# Designing a minibinder against a DUF3343 protein

The target was a DUF3343 domain-containing protein from Bacillota, possibly a single domain of it.

Target sequence: MDTPAQPYLVITFPSTHAALKFDSAFKEKGAAKLVPVPREISSSCGLAARLPDQDATKLVASLAALDVEYEEIYRLVPGAKPRCLAPSPGR

Starting binder sequence: SEEERRRFDRLMRRARREIRRLADEYDDEEDDARFFIALFRYFLYMVPEGEGENVRERLEYLLEDYPEDFRREFLELFEEFIREFMR

Folding the sequences together gives this model.
Amino acid sequence: MDTPAQPYLVITFPSTHAALKFDSAFKEKGAAKLVPVPREISSSCGLAARLPDQDATKLVASLAALDVEYEEIYRLVPGAKPRCLAPSPGR
Amino acid sequence: SEEERRRFDRLMRRARREIRRLADEYDDEEDDARFFIALFRYFLYMVPEGEGENVRERLEYLLEDYPEDFRREFLELFEEFIREFMR
């Protein structure tokens, strides 16, 4: 549990179009990258984005500001179950 | 058109098979095959829309972490299907 494994975030998208819009909008080198959806996560399309661990609320706000649709945001820690941080609005 | 949709669907059924074969040759991960298929389908649709000039560069970027031989074979496959679809 207290291993030095680095947590990270994965964003899933409702469509390939949404994923590629994310890629274009978040073009900072090393900050985000499109990857295959991890096997532990269910998604509507086969593209996901991997980002460094960060505040999910701030990330959701950034996605909304860029008019980028997303499906869910998960936090992954190697060796643990994915934790869903941001389902659609409905707090 | 309806005829173009049927042709596209037929091509994609063949492309899915070829992409799975290529992915198996370099990696047995089924999730990777879904990724490659999604990219292939999207960009195959985009080229007839007149946005094909940057497709090679975008695909090379999206595939940069994969072996060079895989990237070359994937792009060759894509170009083959584009030529067939555009006929």

All structures and effects described here were predicted by computation, and none was tested in an experiment.

## The middle of the binder's second helix

Round 1 put isoleucine in place of the binder's Phe35, which was predicted to destabilize the complex. The phenyl ring had rested against target Leu34, Val35, Pro36 and Leu47, whereas the variant could not be placed reliably. A smaller, branched side chain probably covered this broad nonpolar patch less well. The starting design remained the baseline.

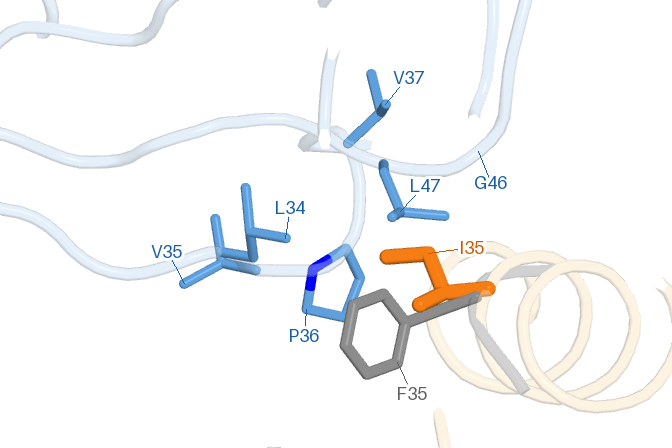
Isoleucine in place of Phe35, overlaid on the earlier pose near target Leu34, Val35, Pro36 and Leu47, with the old side chain gray, the new one orange and target residues blue. Here and below, any dashes link polar atoms that lie close in one sampled model; the text counts only contacts that most of the models share.

Round 2 put aspartate in place of the binder's Ala38 and was predicted to boost binding greatly. Alanine had only grazed target Thr16 and Leu47, while aspartate hydrogen-bonded to the backbone of target Gly46 and lay against Leu47. The binder's Arg34 also gained contacts with target Ser43 and Gly46, and its Arg58 with target Leu20. A short carboxylate can accept a hydrogen bond from an exposed backbone amide, which plausibly anchored the helix to this target loop. This variant became the baseline.

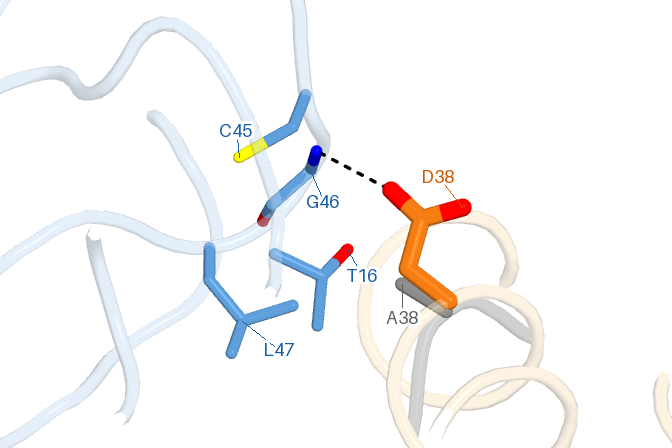
Aspartate in place of Ala38, beside target Thr16, Cys45, Gly46 and Leu47.

Round 3 combined valine in place of the binder's Asp38 with phenylalanine in place of Tyr61. The calculation strongly disfavored the pair, and it was dropped. No dependable binding pose emerged. Valine's side chain cannot hydrogen-bond to target Gly46, a likelier cause than altering Tyr61, which had only brushed target Asp23 and Lys33, though the edits were not separated.

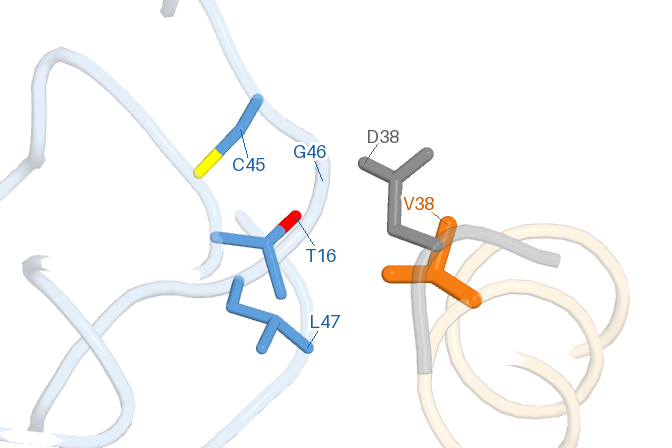
Valine in place of Asp38, near target Thr16, Cys45, Gly46 and Leu47.

## Along the target helix

In round 4, with tyrosine in place of its Arg58, the binder was predicted to bind more weakly. Arginine had lain against target Leu20, hydrogen-bonded to its backbone and to Ser24, and formed a salt bridge with Asp23. Tyrosine packed against Leu20 and Asp23 and hydrogen-bonded to the latter, but in this setting that apparently did not make up for the lost charge pair and other polar contacts. Arginine stayed.

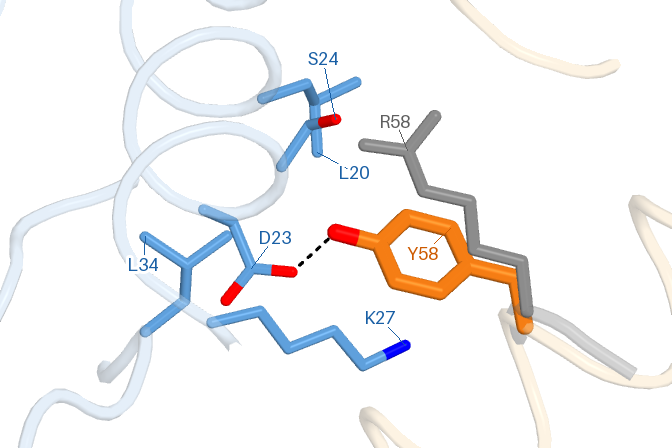
Tyrosine in place of Arg58, with target Leu20, Asp23, Ser24, Lys27 and Leu34.

Round 5 tried tryptophan in place of the binder's Tyr42, leaving predicted binding essentially unchanged. Both rings covered target Thr16, His17 and Leu20. The hydrogen bond to His17 disappeared, while the binder's Phe35 gained contact with target Gly46. Aromatic coverage may therefore have mattered more than the hydroxyl group. The baseline kept tyrosine.

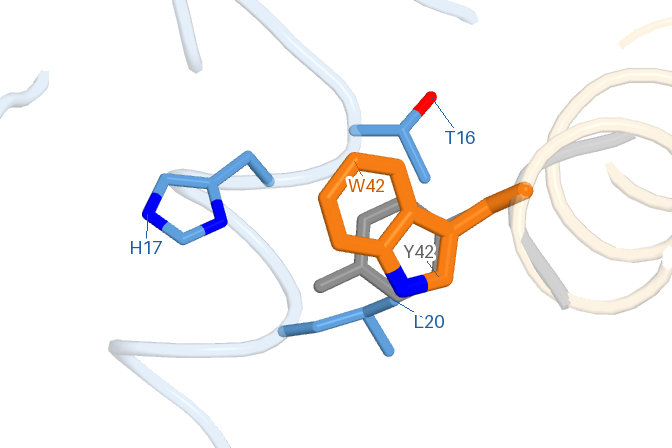
Tryptophan in place of Tyr42, beside target Thr16, His17 and Leu20.

## The target loop from Val37 to Gly46

Round 6 placed aspartate in place of the binder's Glu30 and methionine in place of Tyr66. Together they were predicted to destabilize the complex severely and were discarded. Glu30 had formed a salt bridge with target Arg39, which the shorter aspartate seemingly could not reach. Methionine lost tyrosine's faint contact with target Pro36, and the binder's Arg58 came away from target Leu20. Either edit could have been responsible.

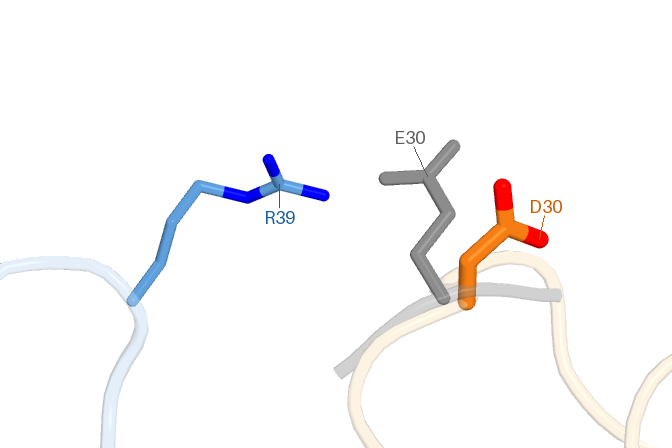
Aspartate in place of Glu30, with target Arg39.

Round 7 paired glutamine in place of the binder's Glu30 with leucine in place of Arg34. This was predicted to diminish binding, so the baseline stood. Neutral glutamine lost the salt bridge to target Arg39. Arginine had hydrogen-bonded to the backbone of target Ser43 and Ser44 and rested on Cys45 and Gly46, whereas leucine kept only the Gly46 contact. The binder's Arg58 also lost its packing against target Leu20. Nonpolar packing seemed a poor substitute for bonds to an exposed backbone.

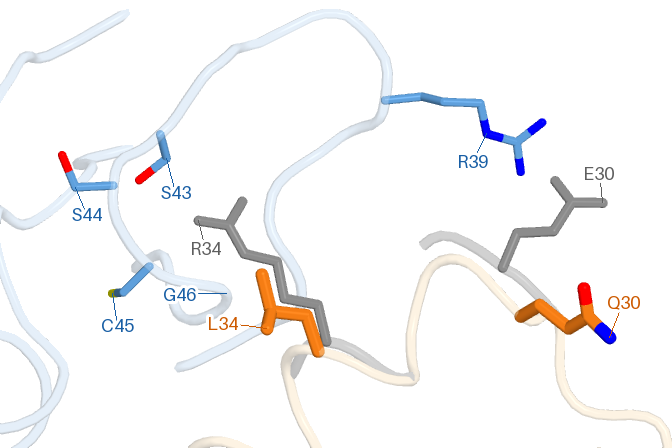
Leucine in place of Arg34 and glutamine in place of Glu30, near target Arg39, Ser43, Ser44, Cys45 and Gly46.

## The nonpolar center and its charged rim

Round 8 gave the binder leucine in place of Phe35, serine in place of Tyr42 and tryptophan in place of Leu62. The variant was predicted to bind far more weakly and was set aside. Its position on the target was uncertain. It had lost the rings covering the patches around target Pro36 and His17, and carried extra bulk where Leu62 had met target Leu34. Any of these changes could have spoiled the fit.

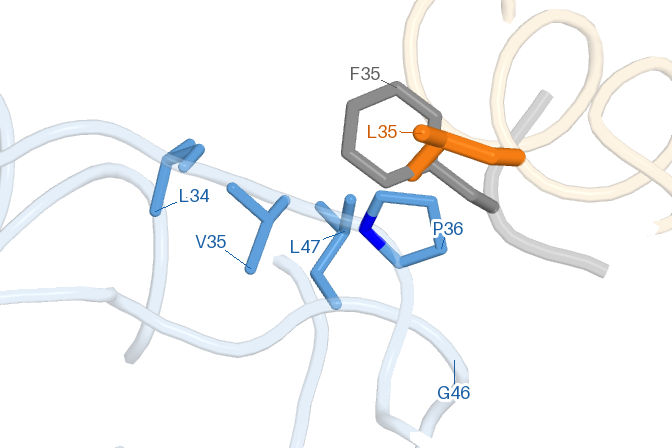
Leucine in place of Phe35, among target Leu34, Val35, Pro36, Gly46 and Leu47.

Round 9 used serine in place of the binder's Asp65, which the calculation neither favored nor disfavored appreciably. A salt bridge and packing against target Lys33 gave way to a glancing contact. Exposed charge pairs often contribute little because water competes for them, and that may have applied here. Aspartate was retained.

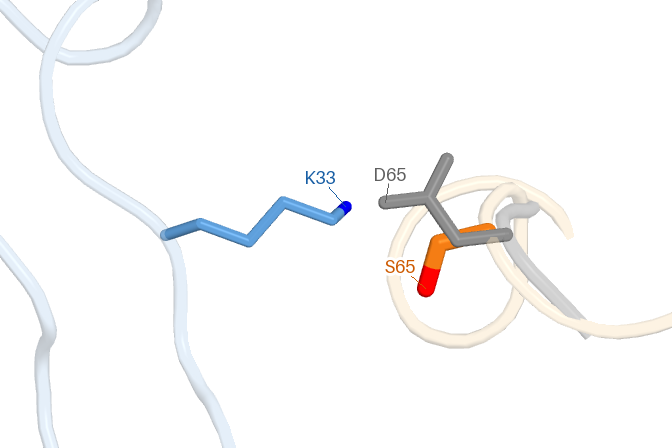
Serine in place of Asp65, next to target Lys33.

Round 10 introduced arginine in place of the binder's Glu2 and lysine in place of Tyr61. The pair was predicted to stabilize the complex and entered the baseline. Neither residue at position 2 engaged the target consistently, and Lys61 merely skimmed target Lys33, where tyrosine had skimmed both Lys33 and Asp23. These contacts did not explain the gain.

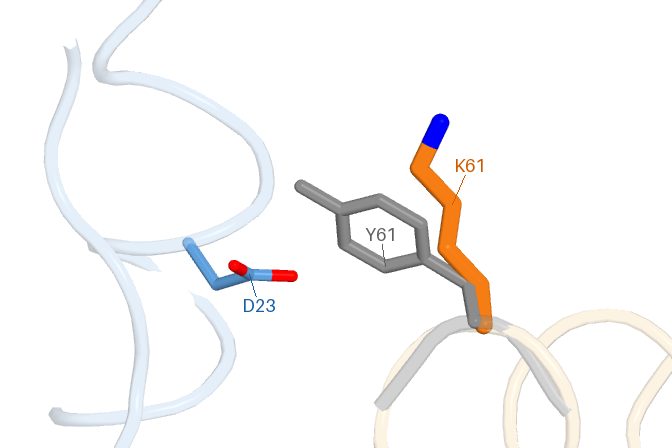
Lysine in place of Tyr61, with target Asp23.

## Across the Arg39 and Leu20 sides of the site

Round 11 gave the binder asparagine in place of Asp31, histidine in place of Tyr42 and tyrosine in place of Arg58. The calculation disfavored this set, and it was not kept. Asn31 hydrogen-bonded to the backbone of target Val37, where aspartate had just brushed Arg39. His42 still covered target Thr16, His17 and Leu20 but lacked the bond to His17. Tyr58 traded the salt bridge with target Asp23 for a hydrogen bond, and the binder's Glu64 lost its salt bridge to target Lys33. The new backbone bond apparently did not offset these losses.

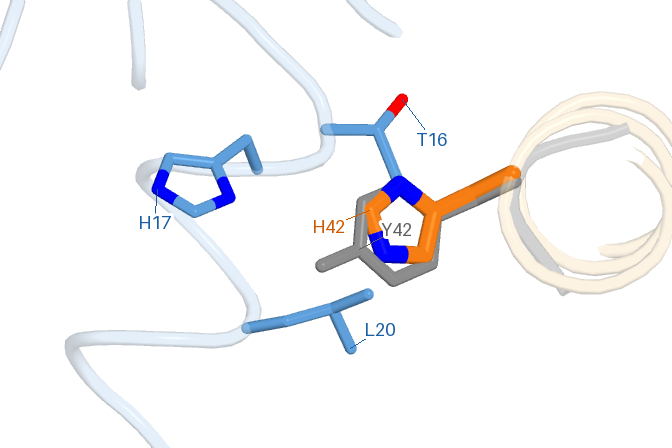
Histidine in place of Tyr42, beside target Thr16, His17 and Leu20.

Round 12 gave the binder leucine in place of Glu4, asparagine in place of Asp31 and tyrosine in place of Arg58. Binding was predicted to diminish sharply, and the baseline held. Position 4 stayed clear of the target, while Asn31 rested against target Arg39. Tyr58 kept packing on target Leu20 but gave up arginine's bonds to its backbone and to Ser24. The salt bridges to target Asp23 and from binder Glu64 to target Lys33 again vanished. The contacts did not explain why the decline was so steep.

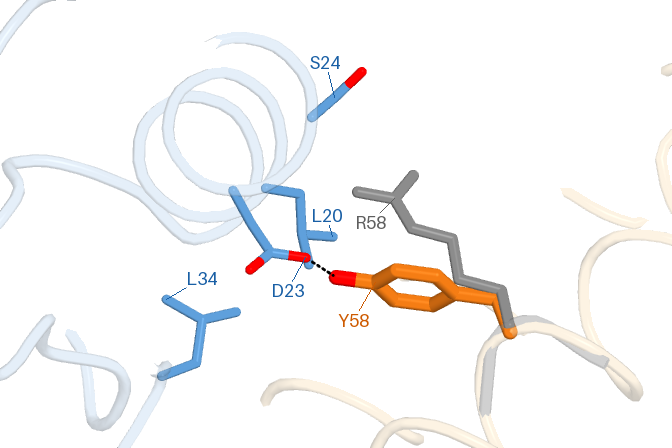
Tyrosine in place of Arg58, near target Leu20, Asp23, Ser24 and Leu34.

Round 13 gave the binder valine in place of Ala33, tyrosine in place of Arg58 and tyrosine in place of Phe81. This variant was predicted to bind more tightly and became the baseline. Tyr58 lay against target Leu20 and Asp23 and hydrogen-bonded to Asp23, as in round 4. The binder's Asp31 gained a bond to the backbone of target Arg39, while its Asp32 eased away from target Pro36. Positions 33 and 81 made no lasting target contact. Since Tyr58 alone had been disfavored, its partners, or the edits of round 10, may have helped indirectly by adjusting how the helices sat.

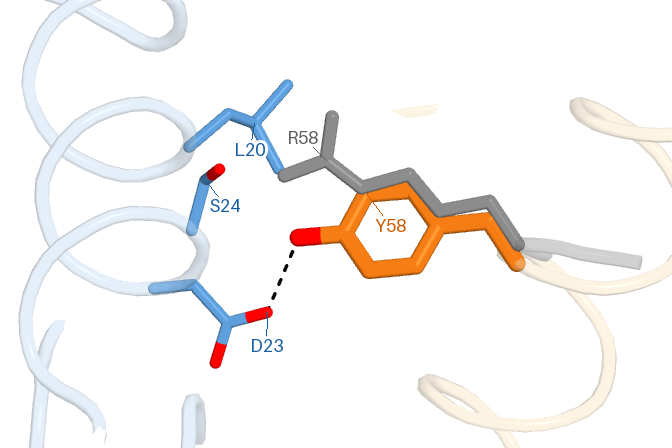
Tyrosine in place of Arg58, with target Leu20, Asp23 and Ser24.

## Around target Gly46 and Pro36

Round 14 gave the binder glutamate in place of Arg14, alanine in place of Asp38 and lysine in place of Tyr58. The set was predicted to destabilize the complex and was dropped. Ala38 lost the bond to target Gly46, and the binder's Arg34 let go of target Ser43, Cys45 and Gly46. This mirrored round 2, suggesting that Asp38 helped position Arg34. Lys58 failed to hold target Leu20 or Asp23, although the binder's Leu62 now reached Leu20. Position 14 had no consistent target contact.

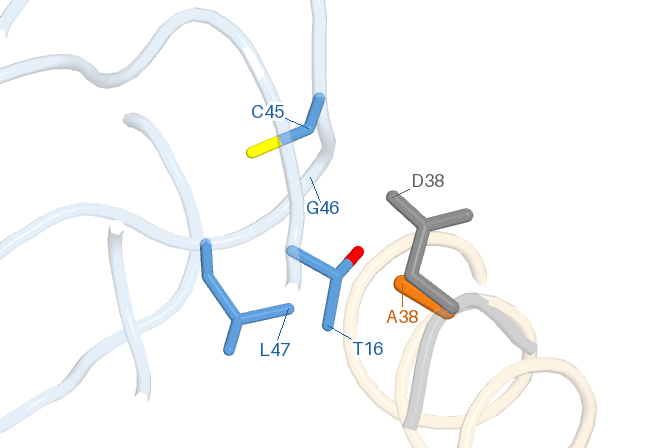
Alanine in place of Asp38, near target Thr16, Cys45, Gly46 and Leu47.

Round 15 tested histidine in place of the binder's Asp32 and alanine in place of Arg87. The calculation strongly disfavored the pair, so neither was kept. His32 pressed against target Pro36, which aspartate had hardly reached, and position 87 stayed out of contact. The binder's Asp31 exchanged its backbone bond to target Arg39 for a salt bridge, and its Tyr58 stopped packing on target Asp23. The added ring may have nudged the binder out of position.

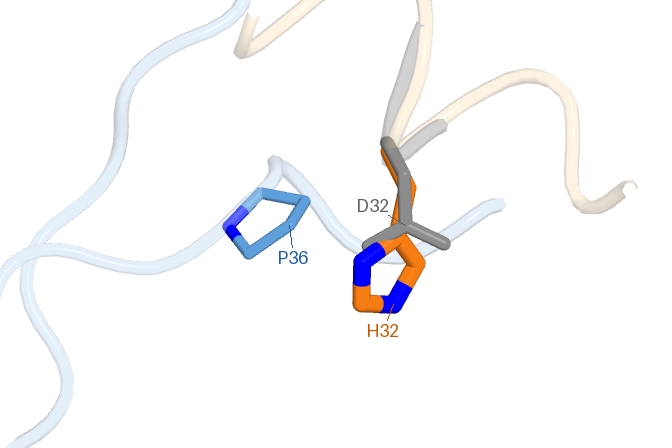
Histidine in place of Asp32, with target Pro36.

Round 16 gave the binder glutamine in place of Glu29, valine in place of Asp32 and threonine in place of Asp38. It was predicted to bind much more weakly, leaving the baseline unchanged. Positions 29 and 32 still only grazed target Arg39 and Pro36, respectively. Thr38 nestled against target Thr16 and Leu47 but made no bond to Gly46, and the binder's Asp31 lost its backbone bond to target Arg39. Packing again appeared unable to replace backbone hydrogen bonds.

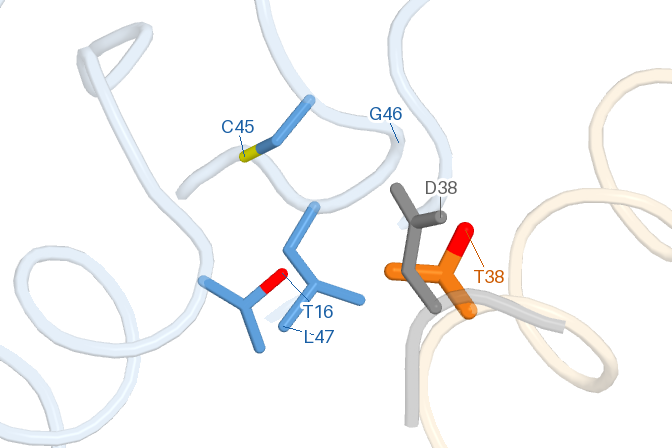
Threonine in place of Asp38, beside target Thr16, Cys45, Gly46 and Leu47.

## The target strand and the binder's periphery

Round 17 gave the binder serine in place of Glu29, glutamate in place of Leu62 and glutamate in place of Asp65. These edits were predicted to destabilize the complex greatly and were not adopted. No trustworthy pose was found. Glu29 had scarcely met target Arg39, and Asp65's salt bridge to target Lys33 had seemed dispensable in round 9. Suspicion therefore fell on putting a charge where Leu62 had packed against target Leu34, though this was not tested alone.

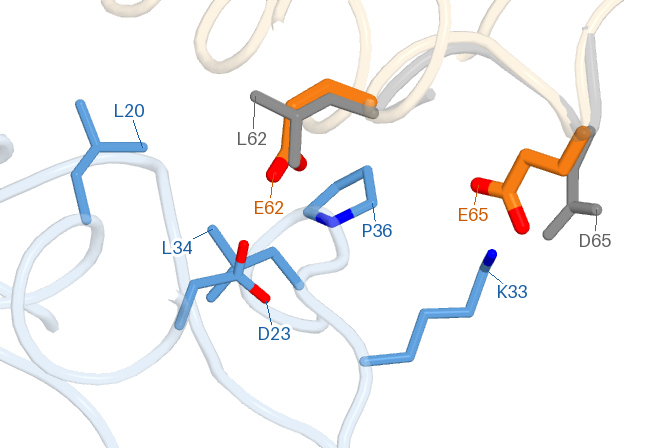
Glutamate in place of both Leu62 and Asp65, overlaid on the earlier pose near target Leu20, Asp23, Lys33, Leu34 and Pro36.

Round 18 put alanine in place of both Asp24 and Ile82 of the binder, with little effect on predicted binding. Neither position engaged the target steadily before or after, consistent with that result. The baseline was retained.

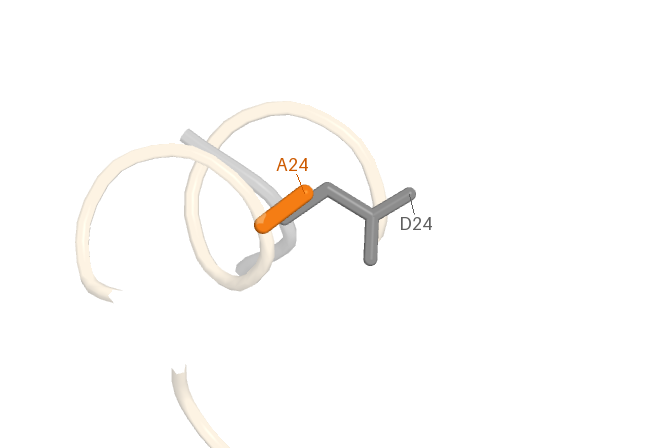
Alanine in place of Asp24, with no target residue close enough to be drawn.

## What the target asked of a binder

The best design overall came from round 13 and carried Arg2, Val33, Asp38, Tyr58, Lys61 and Tyr81. It was predicted to bind far more tightly than the start, with a confidently modelled interface.

Final binder sequence: SREERRRFDRLMRRARREIRRLADEYDDEEDDVRFFIDLFRYFLYMVPEGEGENVREYLEKLLEDYPEDFRREFLELFEEYIREFMR

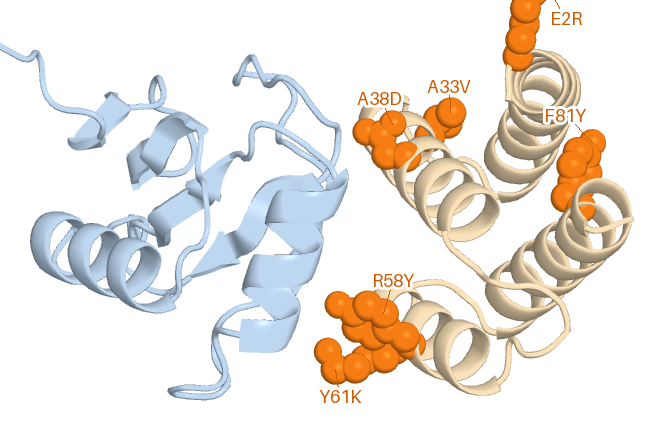
The whole final complex, with the target pale blue, the binder pale orange and side chains that differ from the start as orange spheres.

The predictions favored a nonpolar center. The binder's Phe35 covered target Leu34, Val35, Pro36 and Leu47, and a large aromatic at position 42, tyrosine or tryptophan, covered target Thr16, His17 and Leu20. Binder Leu39, Phe43 and Leu62 added packing against target Leu47, Leu20 and Leu34, respectively.

Beside this center, they favored polar side chains that bonded to the target's loop backbone: binder Asp38 to Gly46 most clearly, along with Arg34 to Ser43 and Asp31 to Arg39. At binder position 58, arginine or tyrosine could span target Leu20 and Asp23, with the preference depending on the rest of the sequence. Binder Glu64 and Asp65 paired with target Lys33, though Asp65 appeared optional.

The calculations argued against isoleucine at binder position 35 and alanine at 38. On the weaker evidence of combined edits, they also argued against valine or threonine at 38, leucine at 34, histidine at 32, charge or extra bulk at 62, and shortening or neutralizing Glu30.